Student: How does a binder grip a site made largely of loops, where aromatic side chains mix with acidic ones and backbone groups need hydrogen-bond partners?

The target is a Fusarium glycan binding protein Y3-like domain-containing protein: MYFATTFASLVVLAGSAAAGCHGSGITWPGGYHVFVAEAENECRRGRFTGTFGPNEEKYACVQYGNGVKLEFRVKNQNGGASFDLNDDDCLKELRKDIEGCPRGGNHQQSGWYFSADPNEGRC

The starting design is a 70-residue minibinder: LPESDLTFEERMKQQAMRQLEAQIARFGPKSKVAKKIAKKLKAAKKAKKGALSAQQLQYLLQQLQREQQQ

Backbone model:
Amino acid sequence: MYFATTFASLVVLAGSAAAGCHGSGITWPGGYHVFVAEAENECRRGRFTGTFGPNEEKYACVQYGNGVKLEFRVKNQNGGASFDLNDDDCLKELRKDIEGCPRGGNHQQSGWYFSADPNEGRC
Amino acid sequence: LPESDLTFEERMKQQAMRQLEAQIARFGPKSKVAKKIAKKLKAAKKAKKGALSAQQLQYLLQQLQREQQQ
Repeated sequence: MYFATTFASLVVLAGSAAAGCHGSGITWPGGYHVFVAEAENECRRGRFTGTFGPNEEKYACVQYGNGVKLEFRVKNQNGGASFDLNDDDCLKELRKDIEGCPRGGNHQQSGWYFSADPNEGRC
Repeated sequence: LPESDLTFEERMKQQAMRQLEAQIARFGPKSKVAKKIAKKLKAAKKAKKGALSAQQLQYLLQQLQREQQQ
């Protein structure tokens, strides 16, 4: 019964692909500070915090003017167990995709997936 | 350390470890998989090479939970 061989390989590959700043698309309109504030609001109001079941993903869309939307995604990537995410971890990880990625991005950390992405369009 | 002083990785390790320890205590005497995982956790606590990440602990938890479904 060797999990380590199969999942260890997948974990290594997933870790290698964790850094994901978008190379094209729009930038954060007016800079990222408003969008960090929006991420904080979503985390602290409980949108992306508390218990996530196996593979559960939560999503929010925030409208910025008429032509830009901000899309947030947070997922517990464990397929067999529930885990809790607190407000501070939620914000710190989403900030990486906002402040660290001029066009938004996504990443994996500690068994979780995080994404913050500015896109053209409406929610 | 208070949980508020831990990193995200450390908090996820704690959650995974608590769940692993609960399952091992519940089913350890009856399961070779649980006993093997318990030995691996004991070795990791001695700060040997290959200290386990949160994701690795989560995988062990998933294995143990799958064993119980059979």

Tutor: It has to cover nonpolar surface while satisfying the polar groups nearby. All structures and binding outcomes here are computed, not measured.

On binder helix 1, Phe8 nestles among target Leu85, Asp89, Glu93, Gln109, Ser110, Trp112 and Phe114, while Arg11 forms a salt bridge with target Asp89. Binder Met12, Gln15 and Ala16 lie against target Phe83. From helix 3, Gln58 joins them there and Leu61 meets target Ala81. Each mutant is compared with the parent sequence, meaning the best design so far.

Student: Would the binder bind better or worse after F8S, Q15V and A16Y?

Tutor: Far worse, by prediction, with no reliable pose. Serine gives up Phe8's ring, valine cannot make Gln15's hydrogen bond to the target Asp84 backbone, and tyrosine may crowd target Phe83. Any of these could contribute.

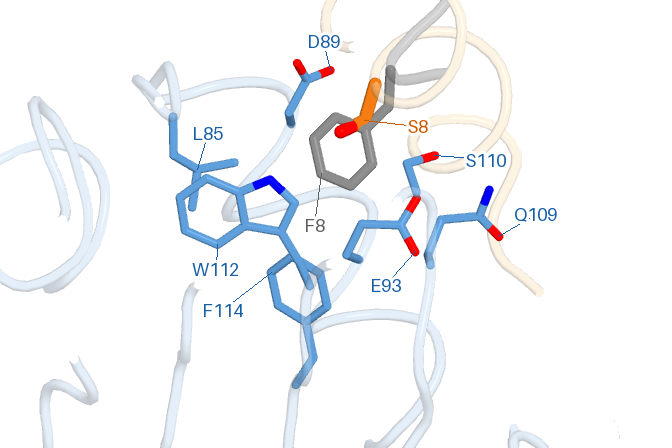
F8S overlaid on the parent pose near target Leu85, Trp112 and Phe114, with the old side chain gray, the new one orange and target residues blue. Here and below, any dashes link polar atoms that lie close in one sampled model; the description keeps to bonds found in a majority of the models.

Student: Classify the effect of Q23I, V33A and Q55K on binding as increased, decreased or unchanged.

Tutor: Increased, in the prediction, so this becomes the parent sequence. Binder positions 23 and 33 have no lasting target contact before or after, and Lys55 on helix 3 newly grazes target Gln108. Elsewhere, binder Leu61 gains packing against target Phe83, and Gln62 against target Gly79. Helix 3 may sit better, though no single change can be credited.

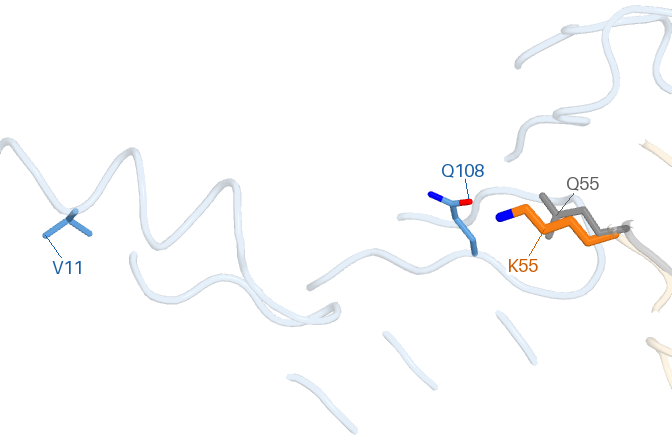
Q55K with target Val11 and Gln108.

Student: Would you expect F8Y, A54L and Y59L to help this binder engage the target?

Tutor: No, they are predicted to hinder it badly, and the pose changes. Tyr8 leaves the aromatic pocket, resting on target Lys92 and Glu93 and hydrogen-bonding to Glu93 and Lys96. Its hydroxyl may prefer those polar partners. On helix 3, Leu54 only skims target Gln109 and Ser110, where Ala54 packs against Ser110, and position 59 loses its faint touch on target Asn78.

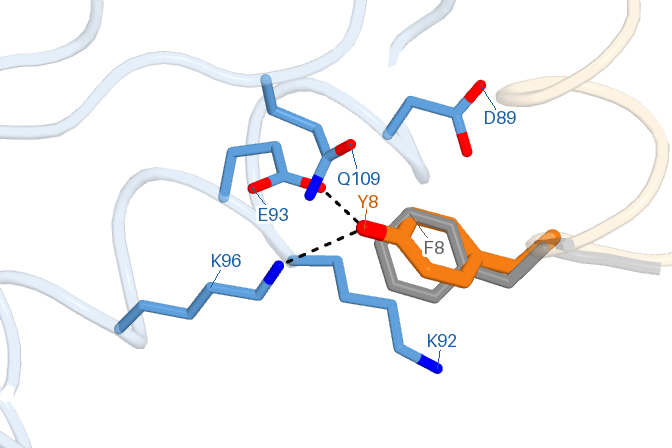
F8Y with the old binder overlaid on the new pose, near target Lys92, Glu93 and Lys96.

Student: Give me a call on Q15I: keep, cut or indifferent?

Tutor: Cut; predicted binding worsens. Gln15 lies against target Phe83 and Asp84 and hydrogen-bonds to the latter's backbone, whereas isoleucine merely brushes Phe83. Binder Ala16 also loses its packing, and Gln19 its bond to the target Ser82 backbone. The amide probably helps hold this stretch of helix against the loop.

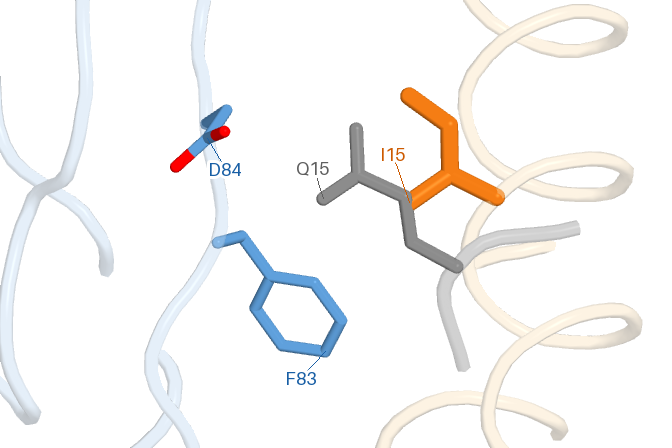
Q15I beside target Phe83 and Asp84.

Student: Say we engineer Q15F, A16R and Q62T into the binder. Gain, loss or no real change?

Tutor: A large predicted loss, with no dependable placement. Phe15 lacks the amide, Arg16 puts bulk and charge where alanine meets target Phe83, and Thr62 may fall short of target Gly79. Their effects cannot be separated.

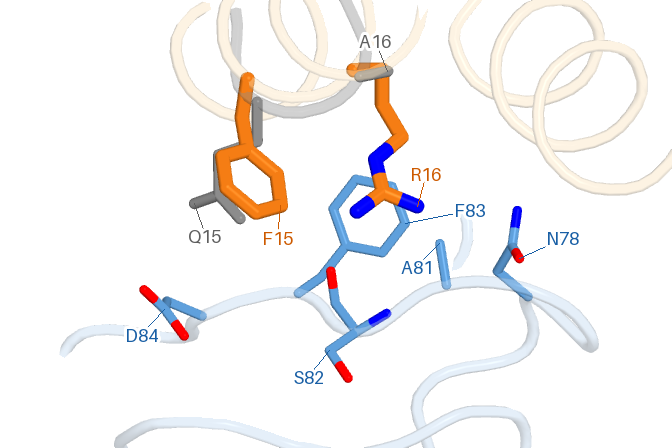
Q15F and A16R overlaid on the parent pose, near target Ser82, Phe83 and Asp84.

Student: In your view, is the F8I, R11Y and Q58R mutant a gain or a loss?

Tutor: Seemingly a heavy loss, and the computed pose is uncertain. The changes remove Phe8's ring, Arg11's charge and Gln58, which links target Asn78, Phe83 and Ser110 through hydrogen bonds and packing. Disturbing these anchors together is plausibly too much.

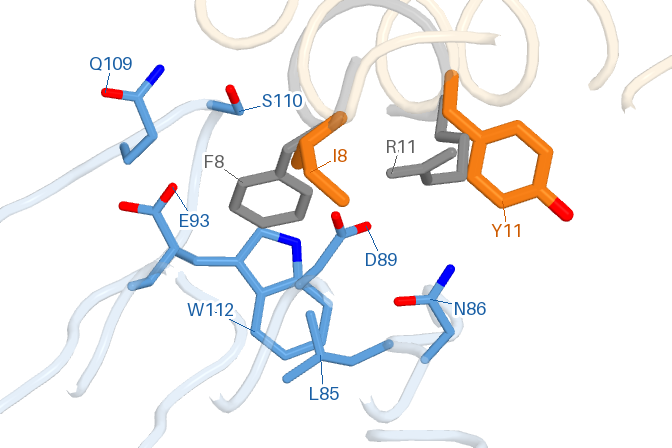
F8I and R11Y overlaid on the parent pose, near target Leu85, Asp89 and Trp112.

Student: Would binding be better or worse after F8W alone?

Tutor: Much worse, apparently: the prediction finds no convincing pose. This isolates position 8. Tryptophan is aromatic too, but its larger ring system probably cannot fit where phenylalanine sits against target Leu85, Trp112 and Phe114.

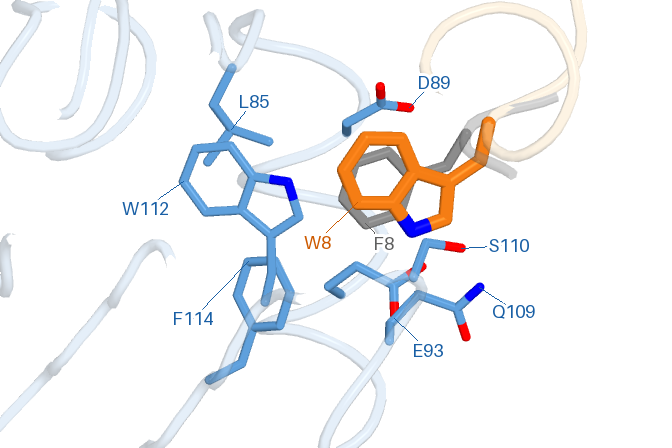
F8W with target Leu85, Trp112 and Phe114.

Student: Is binding increased, decreased or unchanged with F8S, Q15M and Q65W?

Tutor: Sharply decreased, as modelled, leaving no trustworthy pose. Serine likely leaves the pocket empty, methionine cannot donate Gln15's hydrogen bond, and tryptophan replaces a helix 3 glutamine that packs against target Ala81 and bonds to its backbone.

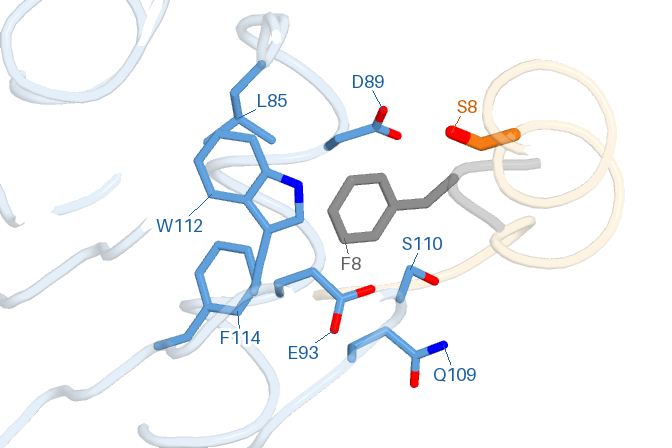
F8S overlaid on the parent pose, among target Leu85, Asp89, Trp112 and Phe114.

Student: Would you expect Q15N, K55H and Q58S to help engagement?

Tutor: No, they should hinder it severely; no clear pose is predicted. Asn15 and Ser58 remain polar but may be too short to reach the target backbone at Asp84 and Ser110, as the glutamines do. His55 replaces only a glancing contact with target Gln108, though its share is unknown.

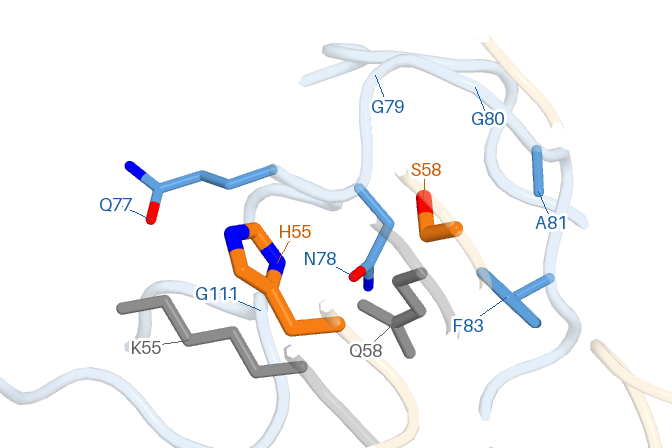
Q58S and K55H near target Asn78, Phe83 and Gly111.

Student: Keep, cut or indifferent on F8L, E9D and E21A?

Tutor: Indifferent; predicted binding is flat, so the parent sequence stays. Leu8 retains Phe8's partners except target Leu85, suggesting that leucine can fill much of the pocket. Asp9 keeps Glu9's hydrogen bond to target Ser110, and position 21 stays off the interface. Binder Ala16 and Ala54 lose their packing, while Gln65 gains some against target Gly80.

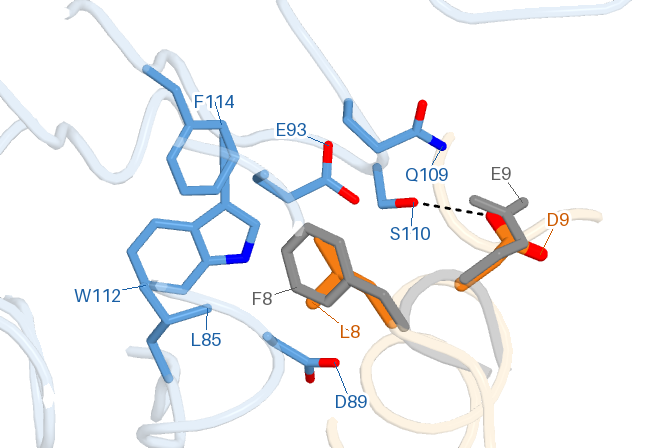
F8L and E9D near target Ser110, Trp112 and Phe114.

Student: Say we introduce A16L, A54V and Q62M. Gain, loss or no real change?

Tutor: A predicted loss. Leu16 and Val54 still meet target Phe83 and Ser110 respectively, but Met62 lets go of target Gly79. Binder Glu9 loses its hydrogen bond, while Gln58 leaves target Phe83 and bonds to Asn78 by side chain instead of backbone. Although Gln65 picks up target Gly80, the added bulk may nudge the helices out of position.

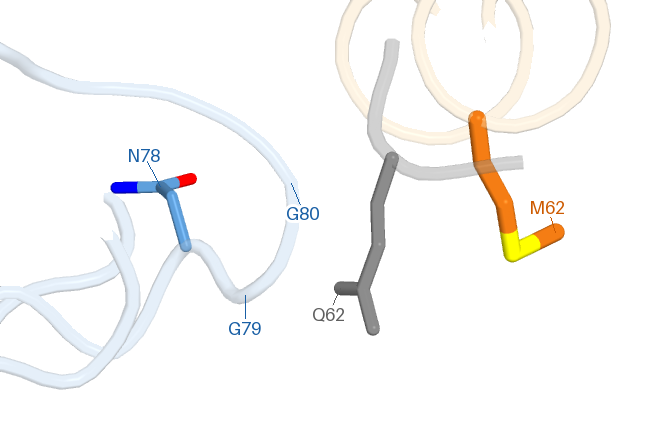
Q62M beside target Asn78, Gly79 and Gly80.

Student: Is E9D by itself a gain or a loss, in your view?

Tutor: Seemingly a loss, going by the prediction. Aspartate keeps the bond to target Ser110, but binder Ala54 no longer rests against that serine. The shorter side chain may shift the fit in this sequence, although the contacts don't explain why it is tolerated alongside F8L and E21A.

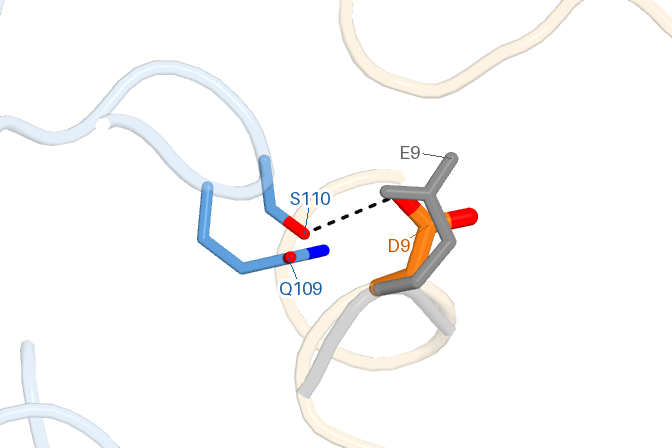
E9D beside target Gln109 and Ser110.

Student: Would the binder bind better or worse after L41V?

Tutor: Better, as computed, and the change joins the parent sequence. Neither leucine nor valine at this helix 2 position holds a target contact, and binder Gln62 even loses its packing on target Gly79. The contacts don't explain the gain; altered packing within the binder is one possibility.

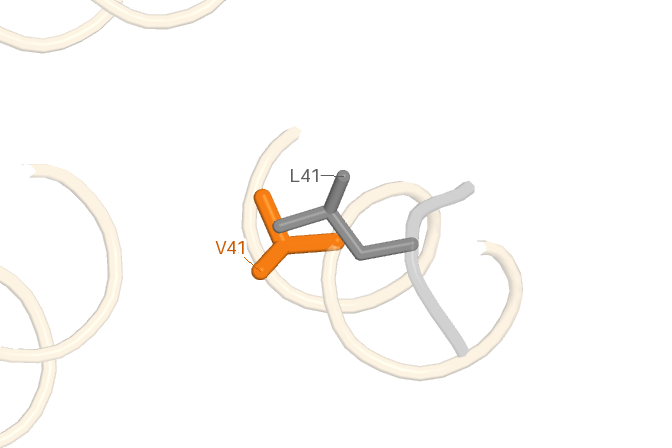
L41V, with no target residue close enough to draw.

Student: Classify K13A, P29L and Q65I: binding increased, decreased or unchanged?

Tutor: Increased, by prediction, so all three carry forward. Position 13 on helix 1 and position 29 in a loop remain without steady target partners. Ile65 trades glutamine's packing and backbone hydrogen bond at target Gly80 for packing against Ala81, and binder Gln62 regains target Gly79. A nonpolar side chain plausibly suits that alanine's methyl group, but the other changes may matter too.

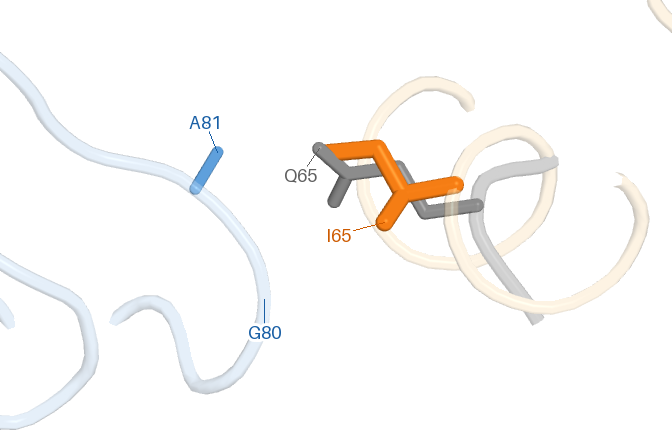
Q65I beside target Gly80 and Ala81.

Student: Would you expect E9D, L20I and Y59A to help engagement?

Tutor: No, modelled engagement seems unaffected, and the parent sequence stands. Asp9 still bonds to target Ser110, position 20 stays off the interface, and Ala59 drops a faint contact with target Asn78. Binder Ala54 and Lys55 gain packing on target Ser110, Gln58 swaps its bond to target Asn78 for packing, and binder Gln62 and Ile65 lose their loop contacts. These shifts may cancel.

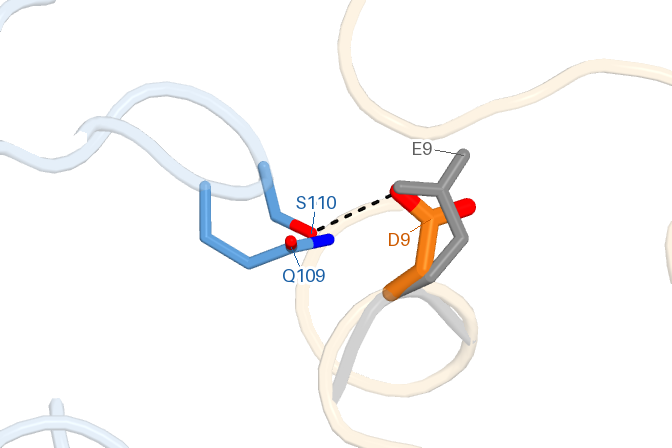
E9D with target Gln109 and Ser110.

Student: What is your call on E9D, Q14R and Y59A: keep, cut or indifferent?

Tutor: Indifferent; computed binding is level, so none is adopted. Position 14 on helix 1 has no steady partner either way, and Asp9 and Ala59 behave as in the previous mutant. Binder Gln58, Gln62 and Ile65 also shift as they do there, perhaps offset by Ala54 meeting target Ser110 and Leu61 meeting target Phe83.

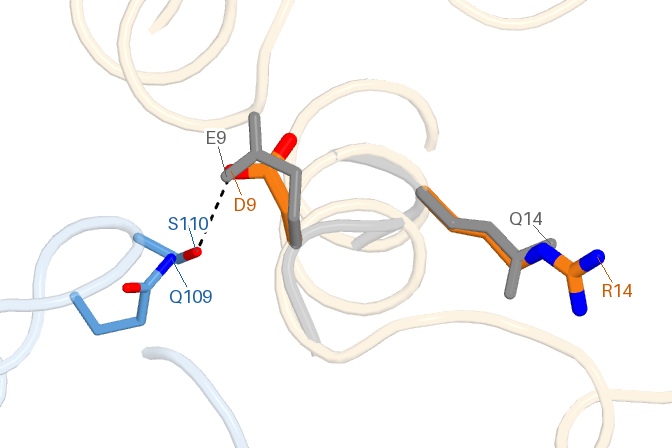
E9D and Q14R with target Gln109 and Ser110.

Student: Say we make R26K. Gain, loss or no real change?

Tutor: No real change is predicted, and the parent sequence keeps arginine. This binder loop position stays positive and has no lasting target contact with either residue, which probably explains the tolerance.

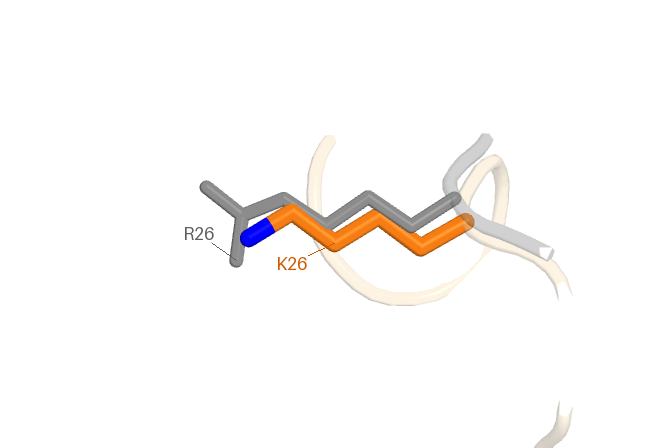
R26K, with no target residue near enough to show.

Student: Do you see R11L as a gain or a loss?

Tutor: Seemingly a loss in predicted binding. Arg11 forms a salt bridge with target Asp89, whereas leucine only grazes target Asn86 and Asp89. A shorter, uncharged side chain offers that carboxylate no partner, which is the likely cost.

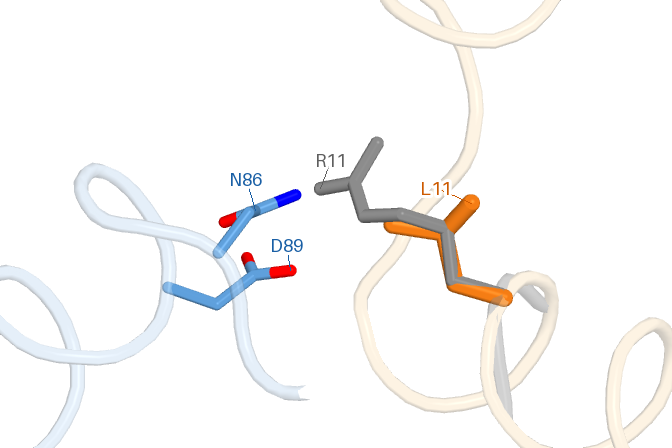
R11L beside target Asn86 and Asp89.

Student: Which design comes out best overall?

Tutor: The one carrying K13A, Q23I, P29L, V33A, L41V, Q55K and Q65I. It has a confidently modelled interface and is predicted to bind far better than the start.

Its sequence is: LPESDLTFEERMAQQAMRQLEAIIARFGLKSKAAKKIAKKVKAAKKAKKGALSAKQLQYLLQQLIREQQQ

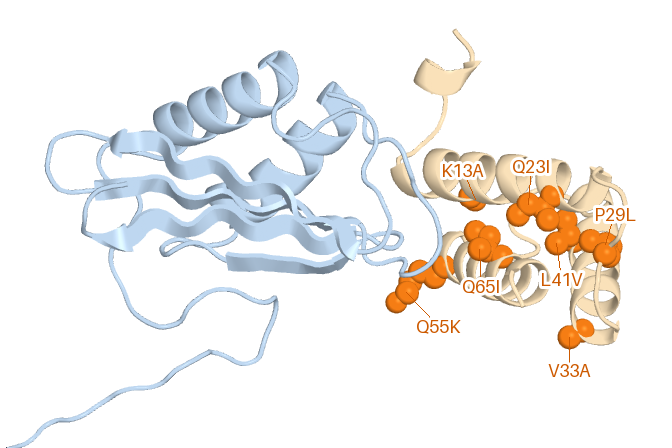
The whole final complex, with the target pale blue, the binder pale orange and side chains that differ from the start as orange spheres.

Student: So what does this target want from a binder?

Tutor: The predictions favor a well-fitted nonpolar side chain at binder position 8, against target Leu85, Trp112 and Phe114. Phenylalanine serves, and leucine seems tolerated in one combination. They favor Arg11 opposite target Asp89, Glu9 at target Ser110, and glutamines at 15, 19 and 58 to reach the target backbone, with the most direct evidence among those for Gln15. Binder Met12 covers target Ser110 and Trp112, a small Ala16 sits by target Phe83, and Leu61 and Ile65 supply nonpolar packing at target Ala81.

They disfavor tryptophan at position 8, nonpolar replacements at 11 or 15, and shortening Glu9 on its own. Serine, tyrosine or isoleucine at 8, bulk at 16 and replacements for Gln58 also look risky, though these appear only alongside other changes. The predicted gains come from leaving the central contacts intact while changing the rim of the interface and positions away from it.